# Editing a minibinder against a plant exonuclease domain-containing protein

The target was an exonuclease domain-containing protein from Tracheophyta.

Target sequence: MALGSRVLGSGRGFLSTFSLKRQSYCQASRSDEATPSISPCGAPNHGRFEDLSRRRKPMCLYFTQNRCQYMDSPEHLEKFSHTFPELDPVVLDAARPLPRQPFDKFLVLDLEGKVEILEFPVVLLDAKTLTVVDRFHRFVRPCELKGSRLQAYIAGKYGRWKLERLWEDTAIPFQETLLAFEDWLEQHSLRDPESHLLKNSAFVTCGNWDIKTKIPEQCITSGIPLPSYFCEWINLKDIFLNFYNKRARAKSKAPGMLSMMRSLDMRVQGSHHLGLDDAHNIARIVQKMESDGAVLSITAKRRGNRVEFLFQNRV

Starting binder sequence: MEKFDLSDFETFDEFEDFLDDFLEYLDDNGDEDSEEFLRFLRRYFEEHFPEYRVYYEEYFKDFFKE

Predicted complex (target, then binder):
């Protein structure tokens, strides 16, 4: 029987107690400020920095994919931001130097799509400066889901943010997404031209599923070979457990993104479960963990059709 | 099996986080007894968050070979 990579077994589930935090849409946020005419104002009245951050214009998700036709339109730029969120600056303690990372760059990846992949976001983090170097972001179009089932799938995922039209306008097949991603890797000199493996860099994911299971499944569905650069990755959850002396599988505390952020006294920025926003928040966790002295090393490797887990204390 | 407390699932985001973490655990570790709990989570999802049903339905059908 041709079963997927999943194995059902005896589970120890966990429930996390989440504080109910209001999530705001990054785009299509209802703001009456988008309709009024702009009057010139010379007064410097922005001493309320916390309030200003809560009123940010949503990002243009055409812009994030290099697909915005309104780059210079004043009307568009009044409604939408063409500015990526930045990581907070890190204040380094010279009396406590940070350990050397085994990679120069981290590729923070967080896919969206339970059936077929719908979103492929990557945040490129400089491991030494703890800053974002660049981002790659594409919405992805399924090849097997079609017609009304595809429309319902998209409405189920993106309907709460009203992103169905944006997805329809911009989504491309997974094979084309990987080709664009590989061009982007080459722009940053992150892929060895002979071996096609990553160069001085590693994927960071929040969990194993994206690279271990979803990407190979999508490659089969799309009729393409699995790229060799998906042969190893860093599961941030495993780094977190080991660095902060947490026991795997024994706690009511969930090891997911929200659980790690709560443990680090961090608040989610943007919309949780939108891929680019999640990738950014995972990059914020990486920055915080590196600042705390964590070393991000490979946690899992693909060996043929099996995965070798390198940490005994893991999820 | 350890009993799960579902009183914390007031929003789809909270439920989705729990479901994703559980599915990732099963994918990484395998657990034959957890199929019964996953069927409960599917029923809970369909009852409380029906507007997302189609997003997850193909996944559940594939997992349970339906």
């Amino acid at each position: 029987m041709a079963l997927g990579s999943r194995v059902l077994g005896s589970g120890r589930g966990f429930l996390s107690t989440f504080s109910l935090k209001r999530q705001s849409y990054c785009q299509a946020s209802r703001s009456d400020e988008a309709t009024p005419s702009i009057s010139p104002c010379g007064a410097p009245n922005h001493g309320r920095f916390e309030d200003l951050s809560r009123r940010r214009k949503p990002m243009c998700l055409y812009f994030t994919q290099n697909r915005c036709q309104y780059m210079d339109s004043p009307e568009h730029l009044e409604k939408f931001s063409h500015t990526f969120p930045e990581l907070d600056p890190v204040v380094l303690d010279a009396a406590r130097p940070l350990p050397r990372q085994p990679f120069d760059k981290f590729l923070v990846l967080d896919l969206e799509g339970k059936v077929e992949i719908l979103e492929f976001p990557v945040v490129l983090l400089d491991a030494k400066t703890l800053t974002v170097v660049d981002r790659f972001h594409r919405f992805v179009r399924p090849c097997e889901l079609k017609g009304s089932r595809l429309q319902a799938y998209i409405a189920g995922k993106y309907g709460r943010w009203k992103l169905e039209r944006l997805w329809e306008d911009t989504a491309i097949p997974f094979q084309e997404t990987l080709l664009a991603f590989e061009d982007w890797l080459e722009q940053h000199s992150l892929r060895d031209p002979e071996s096609h493996l990553l160069k001085n860099s590693a994927f960071v994911t929040c969990g194993n599923w994206d690279i271990k299971t979803k990407i190979p499944e999508q490659c089969i569905t799309s009729g393409i070979p699995l790229p060799s650069y998906f042969c190893e990755w860093i599961n941030l959850k495993d780094i977190f457990l080991n660095f902060y002396n947490k026991r795997a599988r024994a706690k009511s505390k969930a090891p997911g993104m929200l659980s790690m952020m709560r443990s680090l006294d961090m608040r989610v920025q943007g919309s949780h479960h939108l891929g680019l926003d999640d990738a950014h928040n995972i990059a914020r966790i990486v920055q915080k963990m590196e600042s705390d002295g964590a070393v991000l090393s490979i946690t899992a490797k693909r060996r043929g059709n099996r995965v070798e887990f390198l940490f005994q204390n893991r999820v | 099996m350890e009993k799960f407390d579902l009183s914390d699932f007031e929003t789809f985001d909270e439920f989705e986080d729990f479901l994703d973490d559980f599915l990732e655990y099963l994918d990484d570790n395998g657990d034959e007894d957890s199929e019964e709990f996953l069927r409960f989570l599917r029923r809970y999802f369909e009852e409380h968050f029906p507007e997302y049903r189609v997003y997850y339905e193909e996944y559940f059908k594939d997992f349970f070979k339906e």

All structures and effects on binding described here were inferred by computation, not measured.

Variant 1. Glu16Asp and Tyr25Thr, both in the binder's first helix, were predicted to impair binding relative to the starting design, which served as the reference. Glu16 had formed a salt bridge with target Arg160 and a hydrogen bond with target His273, whereas the shorter Asp16 only grazed His273. Thr25 lost the tyrosine's faint contacts. The binder also shifted, and its Phe12 and Tyr52 left target Arg160. Neither edit was kept.

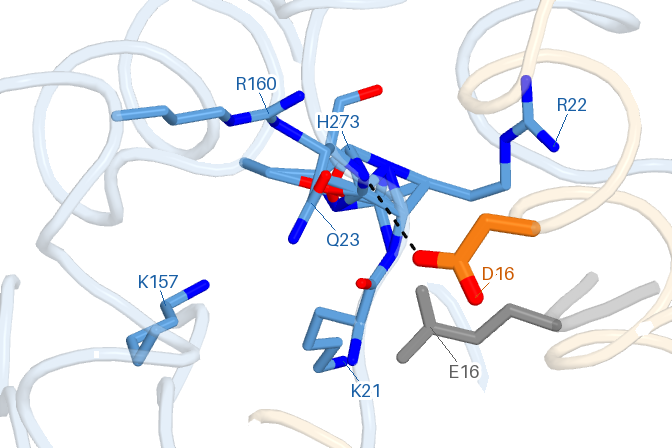
Glu16Asp near target Arg160 and His273, with the old side chain in gray, the new one in orange and target residues in blue. Each close-up shows one of several predicted models, with close polar atoms joined by dashes; the discussion ignores those that don't recur across predictions.

Variant 2. With Asp21Tyr and Asp28Ile in the first helix, predicted affinity fell. Asp21 had paired with target Lys237, and Asp28 with target Lys212 and Asn208. In a different pose, Tyr21 lay against target Ala254, Pro255 and Val315, and Ile28 against target Phe309. Nonpolar contact apparently did not make up for the lost salt bridges, though the edits' separate effects were unknown.

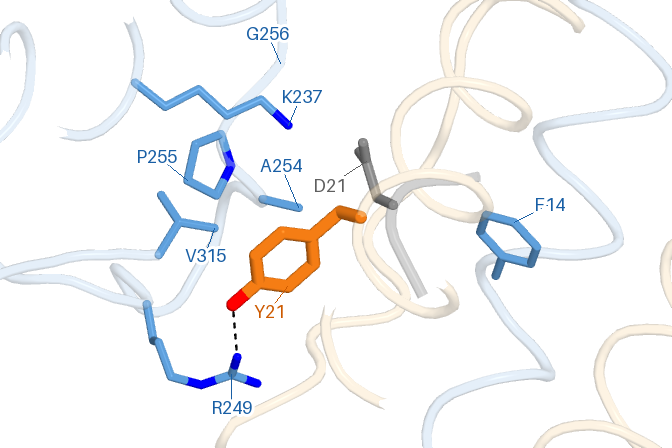
Asp21Tyr among target Phe14, Lys237, Ala254, Pro255 and Val315.

Variant 3. Asp28Lys, together with Ser34Tyr in the second helix, made the design far less likely to bind, by the model. No reliable pose emerged. A lysine in place of Asp28 could have turned attraction to target Lys212 into repulsion, but Ser34Tyr might also have contributed, even though the serine had made no lasting contact.

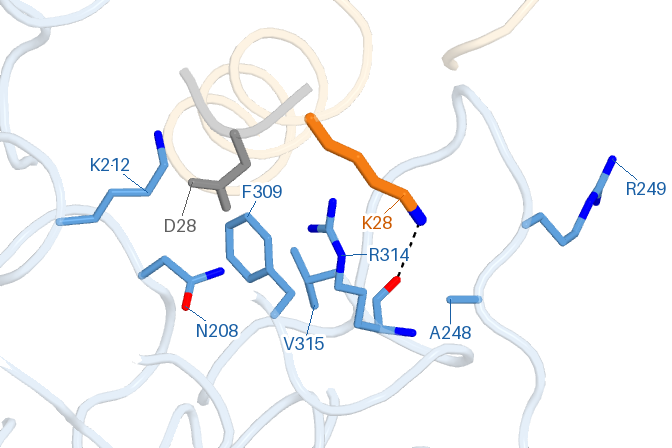
Asp28Lys with target Asn208, Lys212 and Phe309.

Variant 4. Glu24Asp alone was predicted to be harmless, with no clear gain. The shorter acid, in the first helix, retained the contact with target Gly207 and the salt bridge to target Lys237. As the pose shifted, it added hydrogen bonds to the backbone of target Asn208 and Trp209. Either acid seemed to suit this site, and the reference stayed unchanged.

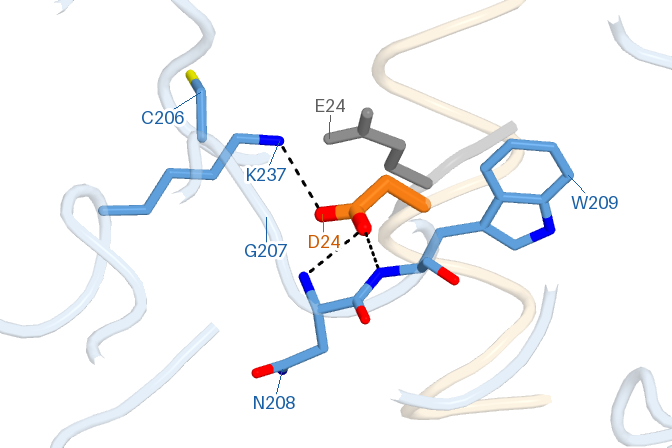
Glu24Asp beside target Gly207, Asn208, Trp209 and Lys237.

Variant 5. Asp31Asn in a loop and Tyr52Phe in the third helix left predicted affinity about level. Asp31 had only brushed the target's N-terminal stretch, and Tyr52 had rested on target Arg160. Neither replacement held a steady contact, which suggested that the original contacts were dispensable. The edits were not carried forward.

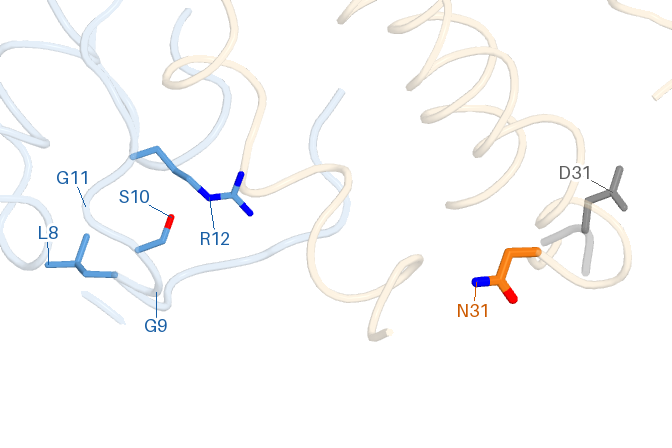
Asp31Asn near target Ser10, Gly11 and Arg12.

Variant 6. The pair Thr11Glu and Glu32Trp was predicted to be very harmful. Neither Thr11, in a loop, nor Glu32, in the second helix, had touched the target consistently, and the variant could not be placed with confidence. The contacts therefore did not explain the loss.

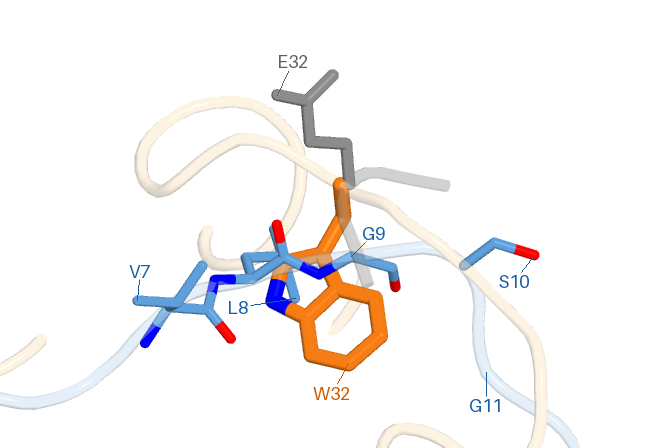
Glu32Trp, overlaid on the reference pose, near target residues Val7 to Gly11.

Variant 7. Glu32Leu and Ser34Tyr were predicted to impair binding. Again the pose was uncertain, and neither original residue had a stable target partner. Together with variants 3 and 6, this hinted that bulky, more hydrophobic residues fitted this part of the second helix poorly, although none was tested alone.

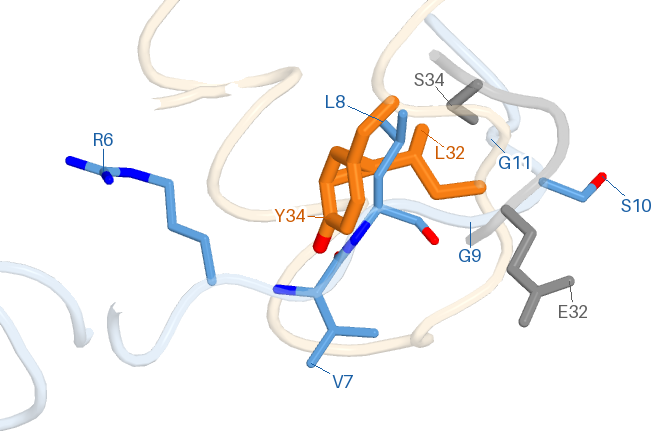
Ser34Tyr and Glu32Leu, overlaid on the reference pose, near target residues Arg6 to Gly11.

Variant 8. With Tyr25Asp and Tyr55Leu, the design was about as likely to bind as the reference, by the model. Tyr55, in the third helix, had hydrogen-bonded to the backbone of target Gly113 and Lys114 and nestled against target Tyr153, Gly156 and Lys157. Leu55 reached only Gly156, Asp25 had no steady partner, and binder Glu16 lost its bridge to target Arg160. The contacts did not explain why these losses cost so little. Both tyrosines stayed.

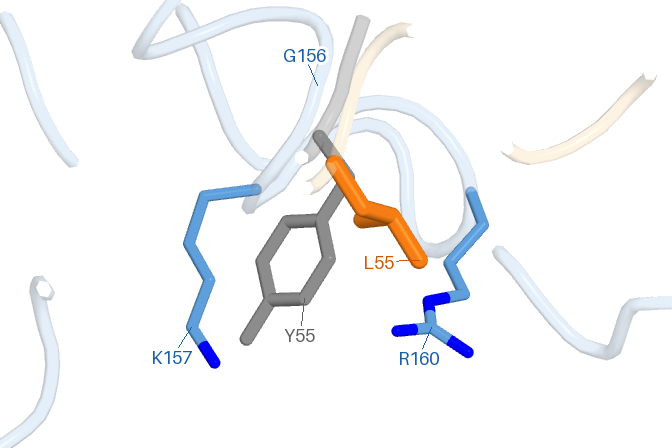
Tyr55Leu near target Gly156, Lys157 and Arg160, with the old binder overlaid on the new pose.

Variant 9. Asp62Lys, a charge reversal in the third helix, was predicted to improve binding. Asp62 had formed a salt bridge with target Arg6, while Lys62 formed one with target Glu217. The binder moved, bringing its Leu23 and Tyr59 onto target Trp209 and its Phe37 onto target Leu15, although its Asp27 and Glu58 lost some packing. The new charge pair and added hydrophobic contact plausibly accounted for the gain. This variant became the reference.

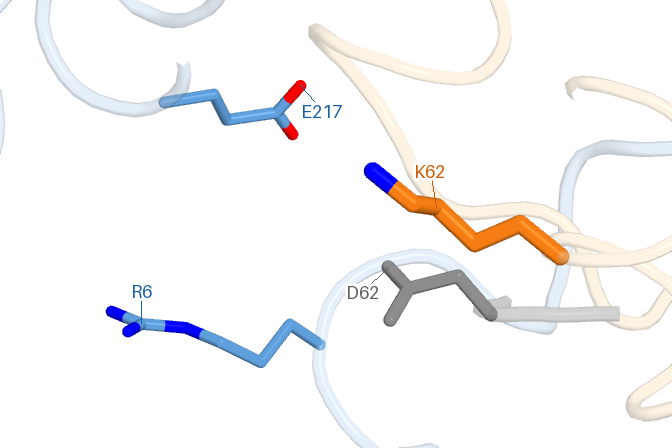
Asp62Lys with target Arg6 and Glu217.

Variant 10. After Asn29His and Glu58Lys, predicted affinity fell sharply. Binder position 29 only skimmed target Arg314 and Val315 with either residue. Glu58, in the third helix, had touched target Val115 and paired with target Arg149, but Lys58 turned to target Glu217, the partner of binder Lys62 in the reference. Binder Leu23 also came off target Trp209. The charge reversal seemed the likelier cause, though it was not isolated.

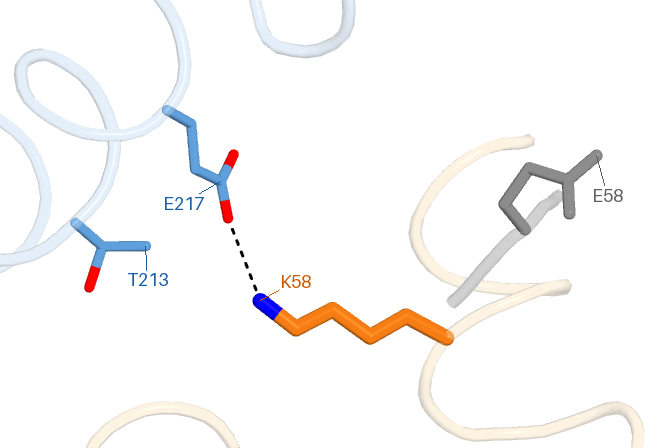
Glu58Lys near target Thr213 and Glu217, with the old binder overlaid on the new pose.

Variant 11. On its own, Asp27Phe was predicted to be harmful. From the first helix, Asp27 had made a salt bridge and a backbone hydrogen bond with target Lys212, plus a hydrogen bond with target Thr213. Phe27 gave these up to lie on target Trp209, which binder Leu23 no longer contacted. The ring appeared to trade away a polar network for a surface already covered.

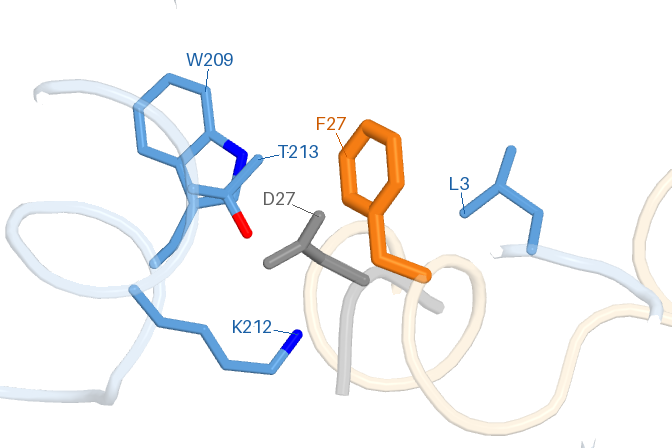
Asp27Phe beside target Trp209, Lys212 and Thr213.

Variant 12. Phe9Asp and Asp21Ser were together predicted to be neutral. Binder loop residue 9 exchanged packing against target Arg22 for a salt bridge with target Arg160, while binder Glu16 lost its own bridge to that arginine. Ser21 still held target Lys237, now through a hydrogen bond. Gains and losses may have cancelled, and neither edit was kept.

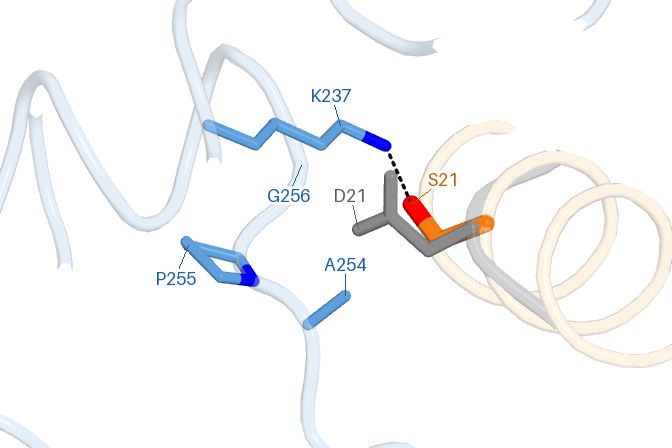
Asp21Ser near target Lys237 and Pro255, with the old binder overlaid on the new pose.

Variant 13. When Glu24Asp was combined with Glu51Lys in the third helix, predicted affinity rose. Asp24 kept the bridge to target Lys237 and extended its backbone hydrogen bonding from target Asn208 to include Trp209. Glu51 had grazed target Gly156, and Lys51 had no steady partner. Elsewhere, binder Asp27 regained target Trp209 and binder Asp33 met target Leu8. Since Glu24Asp had been neutral in the starting design, the gain could not be assigned to either edit. Both entered the reference.

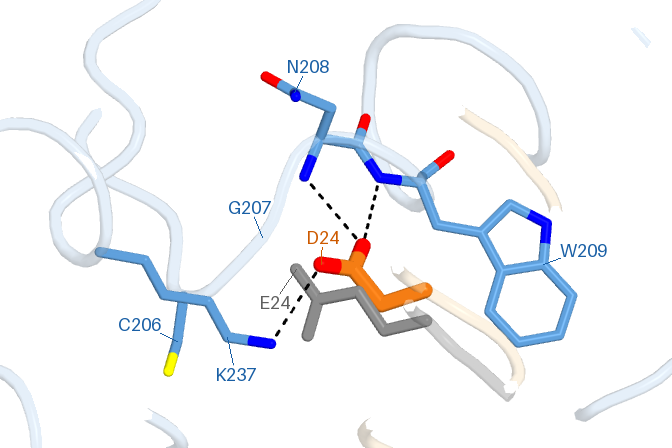
Glu24Asp with target Gly207, Asn208, Trp209 and Lys237.

Variant 14. Leu6Phe and Asn29Thr made little difference to predicted affinity. Binder loop position 6 had no consistent contact before or after, and Thr29, in the first helix, lost only a light touch on target Arg314 and Val315. Both positions looked peripheral, and the reference stood.

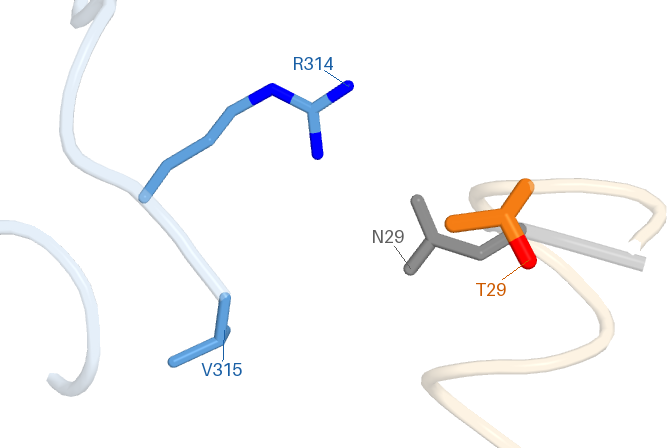
Asn29Thr near target Arg314 and Val315.

Variant 15. Glu16Asp with Val54Ala was predicted to be harmless but no better. Here Asp16 kept target Arg160 and His273 and added a salt bridge to target Lys114, while Ala54, in the third helix, still touched target Ala152. The shorter acid could therefore reach its partners, so the loss in variant 1 may have reflected Tyr25Thr or the earlier background. Neither edit was adopted.

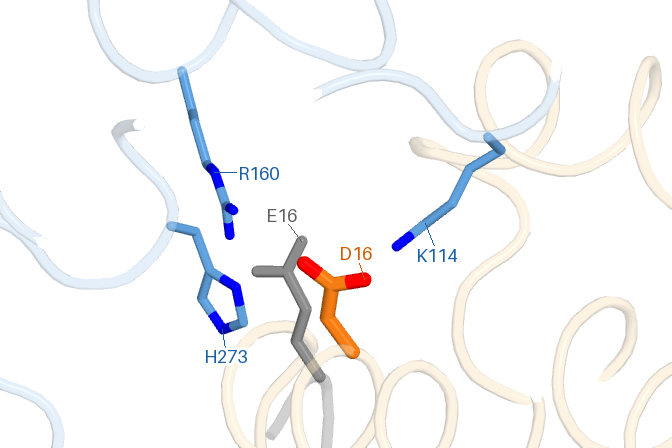
Glu16Asp among target Lys114, Arg160 and His273.

Variant 16. Leu26Ile and Val54Gly were predicted to be helpful. Position 26, in the binder's first helix, had no steady contact with either residue, and Gly54 only skimmed target Ala152 and Tyr153, where valine had packed against Ala152. In the shifted pose, binder Tyr55 reached target Leu118 but lost its hydrogen bond to the backbone of target Lys114. Removing a side chain may have let the third helix settle differently, but the contacts gave no clear explanation. Both edits were kept.

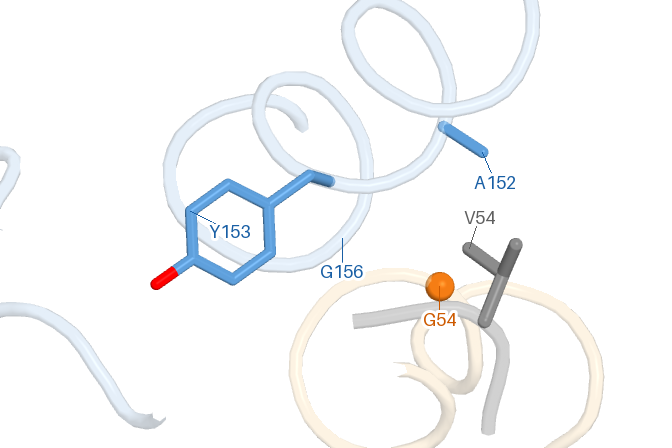
Val54Gly beside target Ala152, Tyr153 and Gly156.

Variant 16 was the best design overall and, by the model, far more likely to bind than the start. It carried Glu24Asp, Leu26Ile, Glu51Lys, Val54Gly and Asp62Lys, and its interface was predicted with confidence.

Final binder sequence: MEKFDLSDFETFDEFEDFLDDFLDYIDDNGDEDSEEFLRFLRRYFEEHFPKYRGYYEEYFKKFFKE

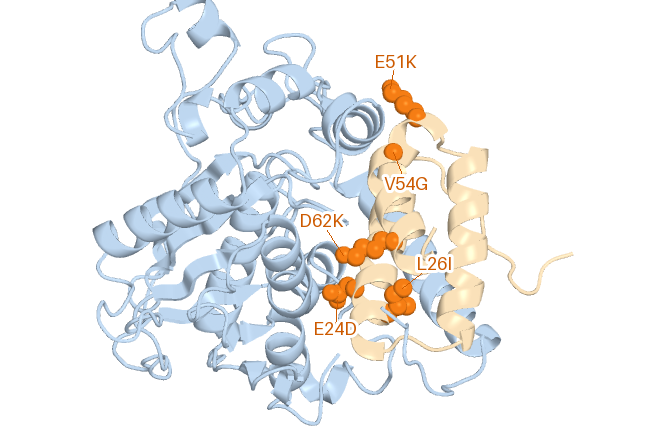
The final complex, with the target in pale blue, the binder in pale orange and side chains that differ from the start as orange spheres.

For this target, the predictions favored an acidic first helix facing basic residues. Binder Asp13 and Glu16 paired with target Arg160, Asp20 with target Lys114, Asp24 with target Lys237, and Asp27 and Asp28 with target Lys212. Hydrophobic side chains completed the interface, with binder Leu23 and Tyr59 on target Trp209, and binder Phe4, Phe18, Phe22, Tyr25 and Phe37 on the patch formed by target Phe14, Leu15 and Phe18.

In the third helix, the favored charge depended on position: lysine at 62 for target Glu217, but probably an acid at 58 for target Arg149. Small residues suited position 54. Binder Tyr55 made broad contacts, although leucine was tolerated there in a paired edit.

The clearest change to avoid was replacing Asp27 with phenylalanine. Paired edits also argued, less directly, against removing the acid at 28, reversing the charge at 58, and placing bulky hydrophobic or aromatic residues at binder positions 21, 32 or 34.